Scientist: The target is a protein annotated as a Tat (twin-arginine translocation) pathway signal sequence: MMPKFLTAMAVATVTTLGSSAAFAQDGGFGLELNNAREAENGCRMTYVARNGTGTDLSAISFEVAVFDAEDIVSRLLILEFGALTNGRTKVVQFDLADQPCEGISRLLVNSVSECSAAEGEAPDCMAVLNASSRTDIGFGL

The starting binder is a nanobody: QLQLVESGGGLVQAGGSMRLSCAASRNVFFEYVGWHRQAPGKQRELVAKIFLDKTDYADSVKGRFTISRDNTKNTVYLQMNSLKVEDTAVYYCAASFEGSTREYWGQGTQVTVSS

A model of the two together, with the target as the first chain:
Amino acid sequence: MMPKFLTAMAVATVTTLGSSAAFAQDGGFGLELNNAREAENGCRMTYVARNGTGTDLSAISFEVAVFDAEDIVSRLLILEFGALTNGRTKVVQFDLADQPCEGISRLLVNSVSECSAAEGEAPDCMAVLNASSRTDIGFGL
Amino acid sequence: QLQLVESGGGLVQAGGSMRLSCAASRNVFFEYVGWHRQAPGKQRELVAKIFLDKTDYADSVKGRFTISRDNTKNTVYLQMNSLKVEDTAVYYCAASFEGSTREYWGQGTQVTVSS
């Protein structure tokens, strides 16, 4: 009769496959440079933002520094995602005018430009930010 | 929290010259900064803009107007030469970050070109 409690423990183990995200009280704001490709006007960048903060945001935006191939700051951008409810993902695409992708070494989140809650107090969006890249261009803090 | 203050407007005869200044409360090198104008009964139009080292002009002012900046003074200039009566307008300085929908505007300065 002991296997019945072990079966319940095994079910809890199986939930780790699907529920590690469900147990994430660490909530974070995920910001991923998903794609960078040459476009007619310059480097077209695709950003994916995921609001895991536990708070519905009425506005979220970041100031991002762009470093050129010589590691010199060449641009400061504002990435605006607008309203983003908890648990939602939003995609923003932005062309970096007259800047080829090859000339960009990395991006840096310089600061939070806006982080507003729909209700109550906003989280410390910079403190919970996780920046990443799926491209050859680095993206961090 | 960017403040822009225009100065240098006034009355000038056609064919004359005038220089407008836009003083920014902080460095705006990485922002688009532009001069716009609104003539009586007309929509506001972009006249000139500067971003980093690149400038752009409305067709109506090319060759007559020059936008420039002095980053040590946080100031953007509009040099207006060969002025025409049609250049009569309130001139506004505006700035925005690349990627931002937020725009910062000055209060404007009147330019009046008399024949």

With each chain numbered sequentially, how does it sit?

Colleague: The structures and binding changes are all computed, not measured. The nanobody lies against the target's strands. In CDR1, F30 covers target V73, S74, R75 and L76. In CDR2, F51 rests on target R75, and K54 forms a salt bridge with target D98. In CDR3, F97 and S100 meet target I78, and S100 hydrogen-bonds to target E80. Binder E98 pairs with target R75, touches L77 and bonds backbone to backbone with I78.

Scientist: What does F30Y/F97Y do to the rings on target V73 through L76 and I78?

Colleague: That design is expected to be a weaker binder. Y30 keeps its contacts, Y97 adds target E63 and L76, and E98 bonds to target A97's backbone. But the nanobody shifts and F51 leaves target R75, which may outweigh those gains.

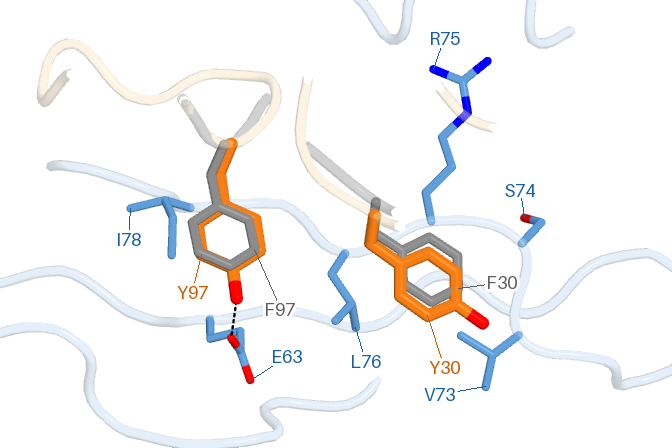
F30Y/F97Y, with old side chains gray, new ones orange, and target E63, V73 through L76 and I78 blue. The close-ups each come from a single predicted structure, whose polar contacts are dashed; a bond that most other predictions lack is treated as absent in the text.

Scientist: And F30W/T101H, enlarging the ring on target V73 through L76 and replacing a threonine that grazes target E80?

Colleague: A much weaker binder is expected. W30 covers the same stretch and H101 hydrogen-bonds to target E80, while E98 loses target L77. These contacts hardly explain so large a drop.

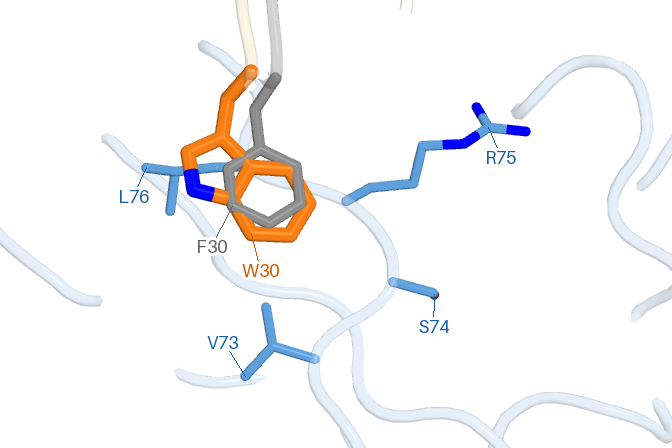
F30W against target V73, S74, R75 and L76.

Scientist: F51T/F97Y/T101N changes the residues beside target R75, I78 and E80. What follows?

Colleague: Predicted binding is far weaker, with no reliable placement. Losing the ring against target R75 may contribute.

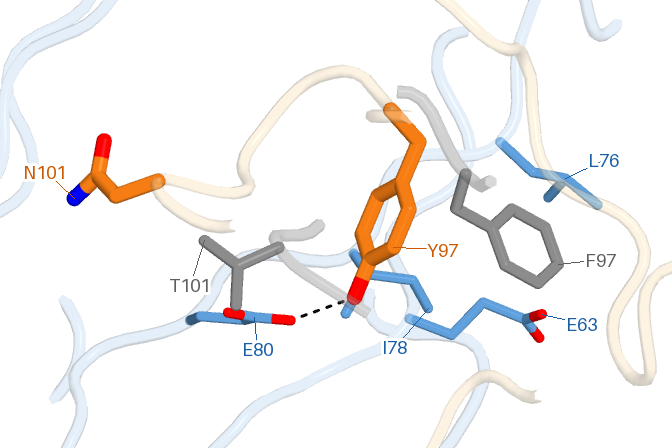
F97Y/T101N near target E63, L76, I78 and E80.

Scientist: What about F51V/G99E? F51 leans on target R75, and G99 skims target I78, E80 and F94.

Colleague: It is expected to bind much more weakly, and its position is uncertain. Valine offers less packing surface, and glutamate might repel target E80.

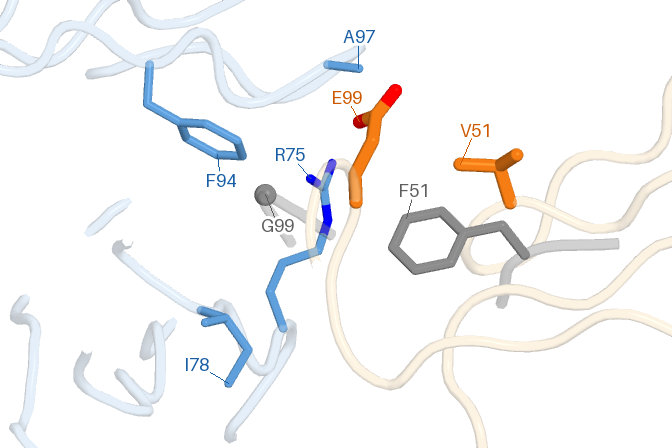
F51V/G99E overlaid on the earlier pose, with target R75, I78, F94 and A97.

Scientist: And S100I/T101V, where serine meets target I78 and E80, and threonine brushes E80?

Colleague: Expect a far weaker binder, with no settled pose. Both hydroxyls disappear, plausibly costing the hydrogen bond to target E80.

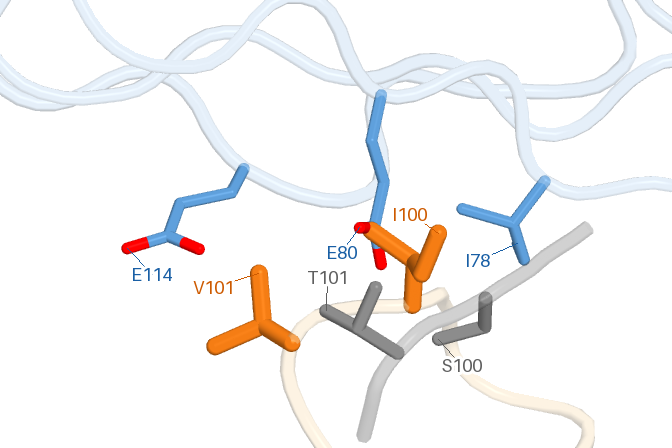
S100I/T101V overlaid on the earlier pose, with target I78, E80 and E114.

Scientist: F51W/R102H changes the ring on target R75 and an arginine just reaching target E80 and E114. How does it fare?

Colleague: It is expected to be a stronger binder and replaces the start as the current lead. W51 stays on target R75, H102 only grazes E80, and binder T101 now hydrogen-bonds to that glutamate. Tryptophan's broader ring may suit arginine's flat, charged end, though neither substitution is isolated.

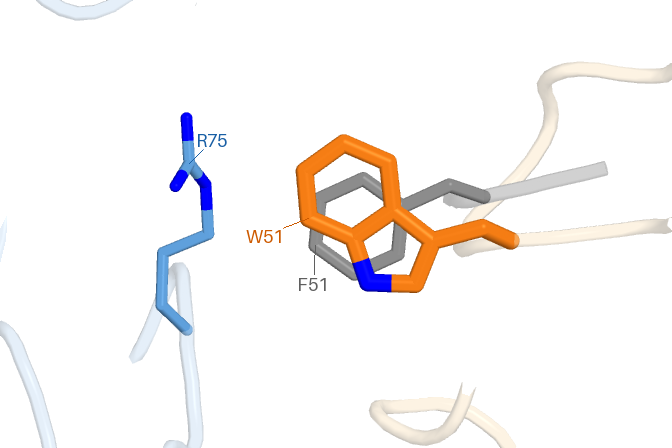
F51W beside target R75.

Scientist: From there, what of F97Y/G99K/T101R? F97 touches target I78, G99 lies near it, and T101 bonds to target E80.

Colleague: The prediction is a much weaker binder without a dependable pose. Long side chains at 99 and 101 may crowd the loop despite their complementary charge.

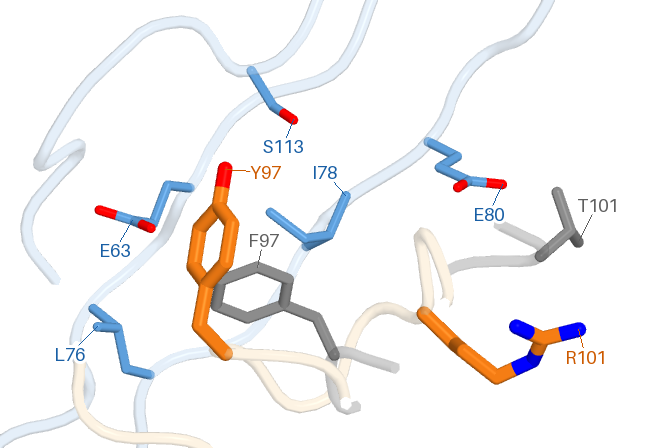
F97Y/T101R overlaid on the earlier pose, with target E63, L76, I78 and E80.

Scientist: And S100F/H102D, replacing the serine bonded to target E80 and the histidine grazing it?

Colleague: Expected binding falls sharply, and no clear placement emerges. Phenylalanine cannot supply serine's side-chain hydrogen bond, and aspartate may repel the target's glutamates.

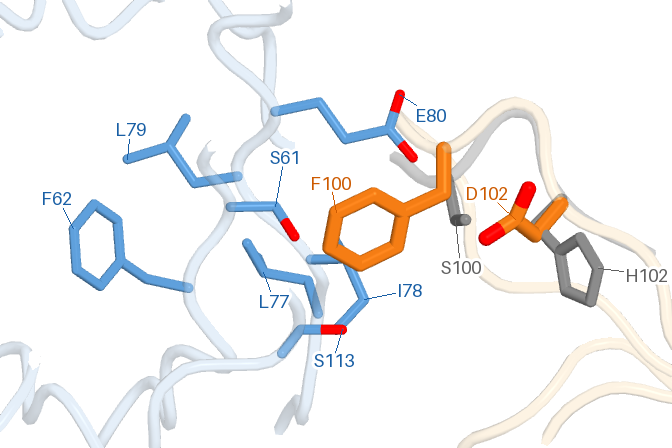
S100F/H102D overlaid on the earlier pose, with target S61, F62, L77 through E80 and S113.

Scientist: W51Y/S100Y puts tyrosines where the binder meets target R75, I78 and E80. What happens?

Colleague: This is expected to be a far weaker binder, with its position unresolved. Since 51 stays aromatic, bulk at 100 seems the likelier problem.

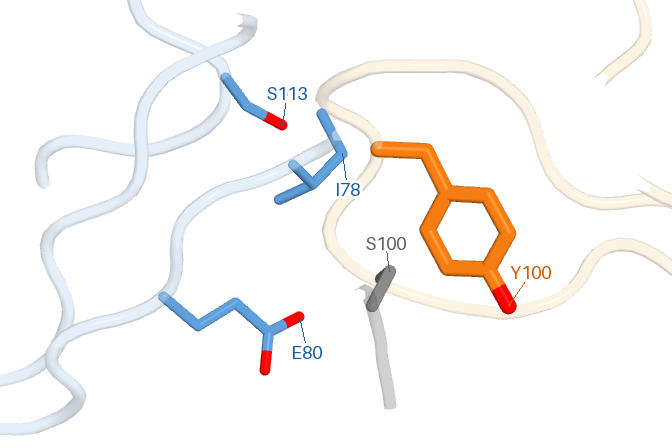
S100Y overlaid on the earlier pose, with target I78, E80 and S113.

Scientist: How about K54R/F97Y/H102R, at the bridge to target D98, the ring on I78 and the light touch on E80?

Colleague: Much weaker binding is predicted. Without a trustworthy pose, the contacts cannot say why.

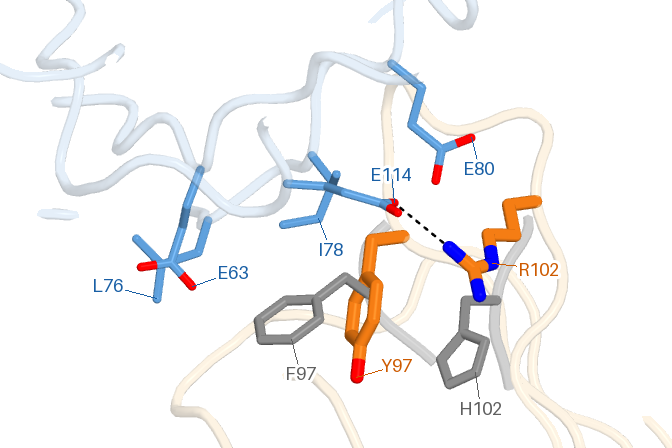
F97Y/H102R near target E63, L76, I78, E80 and E114.

Scientist: F30D/E98Q/S100K alters the cover over target V73 through L76, the bridge to R75 and the bond to E80. The result?

Colleague: A far weaker binder is expected, with no convincing placement. Removing an aromatic surface and a charge pair together probably costs too much.

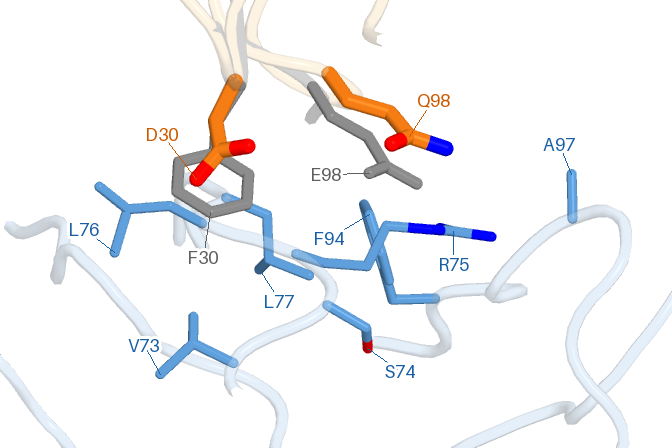
F30D/E98Q overlaid on the earlier pose, with target V73 through L77 and F94.

Scientist: And G99H/T101N, where glycine skims target F94 and threonine bonds to target E80?

Colleague: It is expected to be a weaker binder. H99 meets target F94 and bonds to D95's backbone, but binder E98 loses F94. N101 keeps its backbone bond to target E80 without threonine's side-chain bond. Those losses may outweigh the gains.

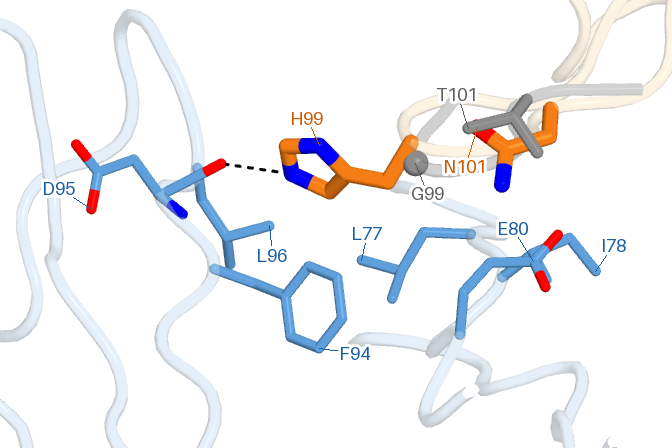
G99H/T101N near target I78, E80, F94 and D95.

Scientist: What does Y32V/F97R do? Y32 has no lasting target contact, and F97 rests on target I78.

Colleague: A stronger binder is expected, and this becomes the current lead. The nanobody shifts, and R97 forms a salt bridge with target E63, bonds to L76's backbone and lies along L76, L77 and I78. Arginine's long stem and charged tip seem to suit this mixed surface, though V32, still off the interface, could help indirectly.

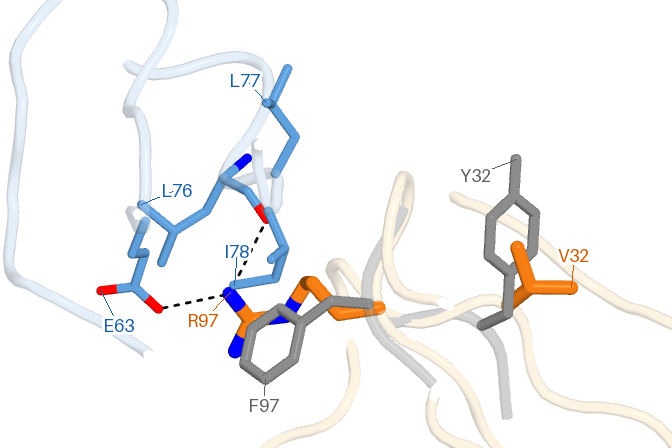
Y32V/F97R with target E63, L76, L77 and I78.

Scientist: R97Y/G99R/T101K replaces that arginine, the glycine near target F94 and the threonine on target E80. What then?

Colleague: Predicted binding is much weaker, and the pose is uncertain. Tyrosine cannot form the salt bridge to target E63, and the loop may be overcrowded.

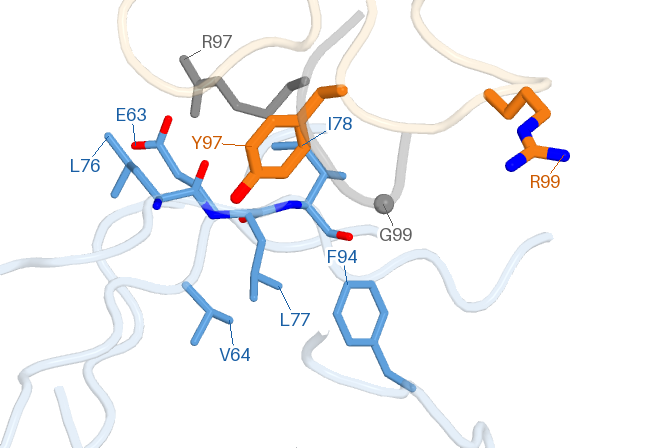
R97Y/G99R overlaid on the earlier pose, with target E63, L76, I78 and F94.

Scientist: And L52V/E98Y/S100L? L52 touches target R75, E98 pairs with it, and S100 bonds to target E80.

Colleague: That design is expected to be a far weaker binder and cannot be placed reliably. Losing the charge at 98 and the small hydroxyl side chain at 100 is a plausible cause.

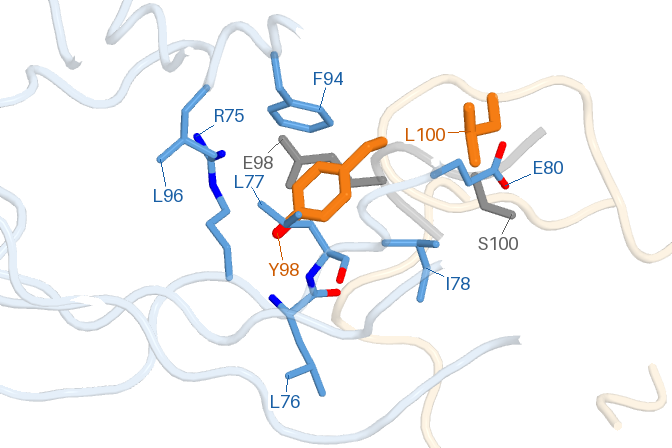
E98Y/S100L overlaid on the earlier pose, with target R75, L77, I78, E80 and F94.

Scientist: W51P/L52I changes neighbours that both rest on target R75. How does it compare?

Colleague: Expect a much weaker binder. I52 keeps target R75, but P51 has no lasting contact. The pose moves, bringing binder D53 to target R75 and D98, and F30 to target V73. These gains apparently cannot replace the ring, and proline may also distort the backbone.

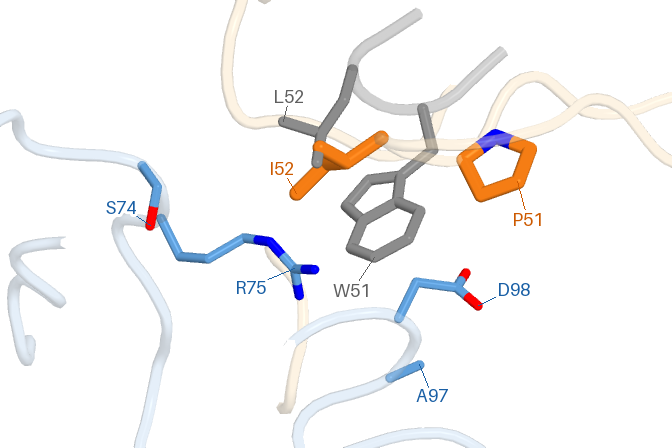
W51P/L52I near target S74, R75, A97 and D98.

Scientist: What about E31F/W51F/L52F, changing that same pair on target R75 plus E31, which lacks a steady contact?

Colleague: It is expected to bind about equally well, so the current lead stays. Both F51 and F52 meet target R75, F31 stays off the interface, and the pose shifts, with R97 losing its packing against target L76 and L77. Aromatic contact with R75 may offset that loss.

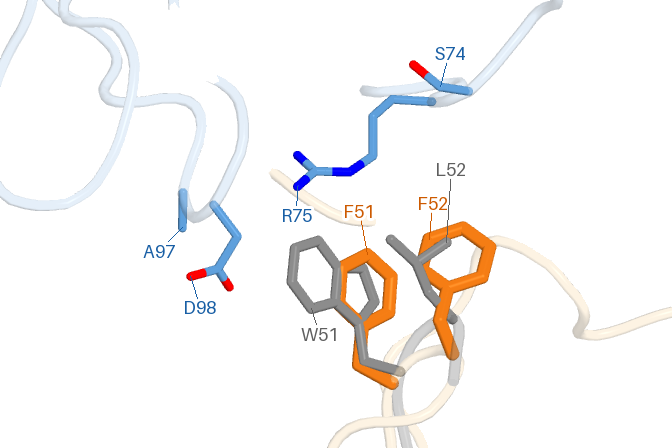
W51F/L52F near target S74, R75, A97 and D98.

Scientist: And E31D/K54R/H102R? E31 is off the interface, K54 now just rests on target D98, and H102 grazes target E80.

Colleague: This is expected to be a stronger binder and becomes the current lead. In a shifted pose, R54 forms a salt bridge with target D98, and R102 with target E114, while D31 makes no steady contact. The bridges probably outweigh R54's closeness to positively charged target R75. The same arginine substitutions fare poorly alongside F97Y, so their value seems to depend on context.

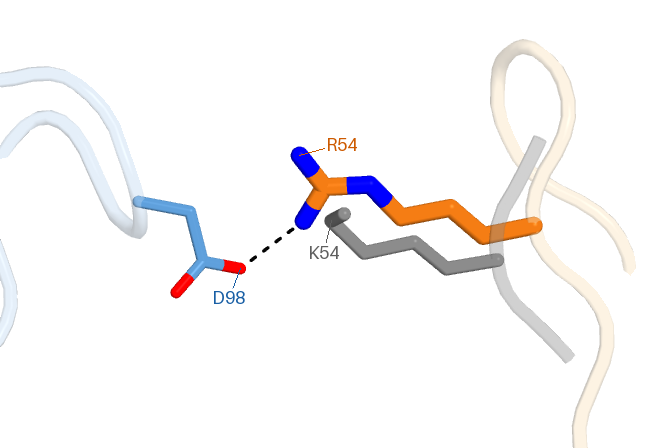
K54R beside target D98.

Scientist: Which design is best overall?

Colleague: That one, expected to be a far stronger binder than the start. It carries E31D/Y32V/F51W/K54R/F97R, with arginine restored at 102: QLQLVESGGGLVQAGGSMRLSCAASRNVFFDVVGWHRQAPGKQRELVAKIWLDRTDYADSVKGRFTISRDNTKNTVYLQMNSLKVEDTAVYYCAASREGSTREYWGQGTQVTVSS

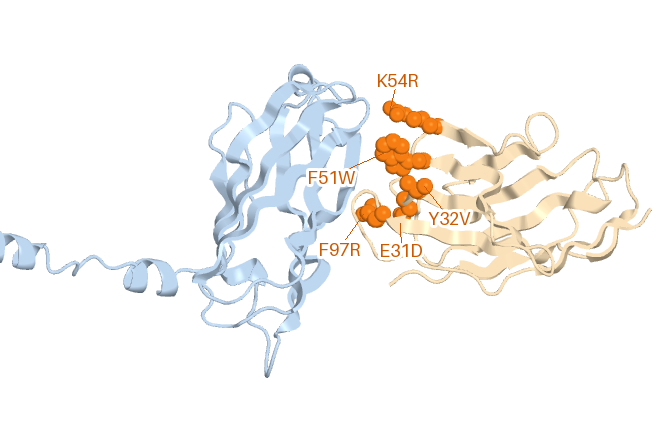
The final complex, with the target pale blue, the binder pale orange and side chains that differ from the start as orange spheres.

Scientist: So what does this target want from a binder?

Colleague: The predictions favor aromatic packing around target R75, with phenylalanine at binder position 30 and tryptophan, or perhaps phenylalanine, at 51. They favor keeping binder E98, which pairs with target R75 and bonds to I78's backbone. Arginines at 54, 97 and 102 match target D98, E63 and E114, with R97 also covering the hydrophobic strand. The intervening loop does best with glycine at 99 and the small hydroxyl side chains of S100 and T101 facing target E80.

Because substitutions come in groups, individual effects remain inferences. Still, the predictions argue against removing the ring at 51, neutralizing 98 or adding bulk at 99 through 101, and against gaining new contacts at the expense of the central packing.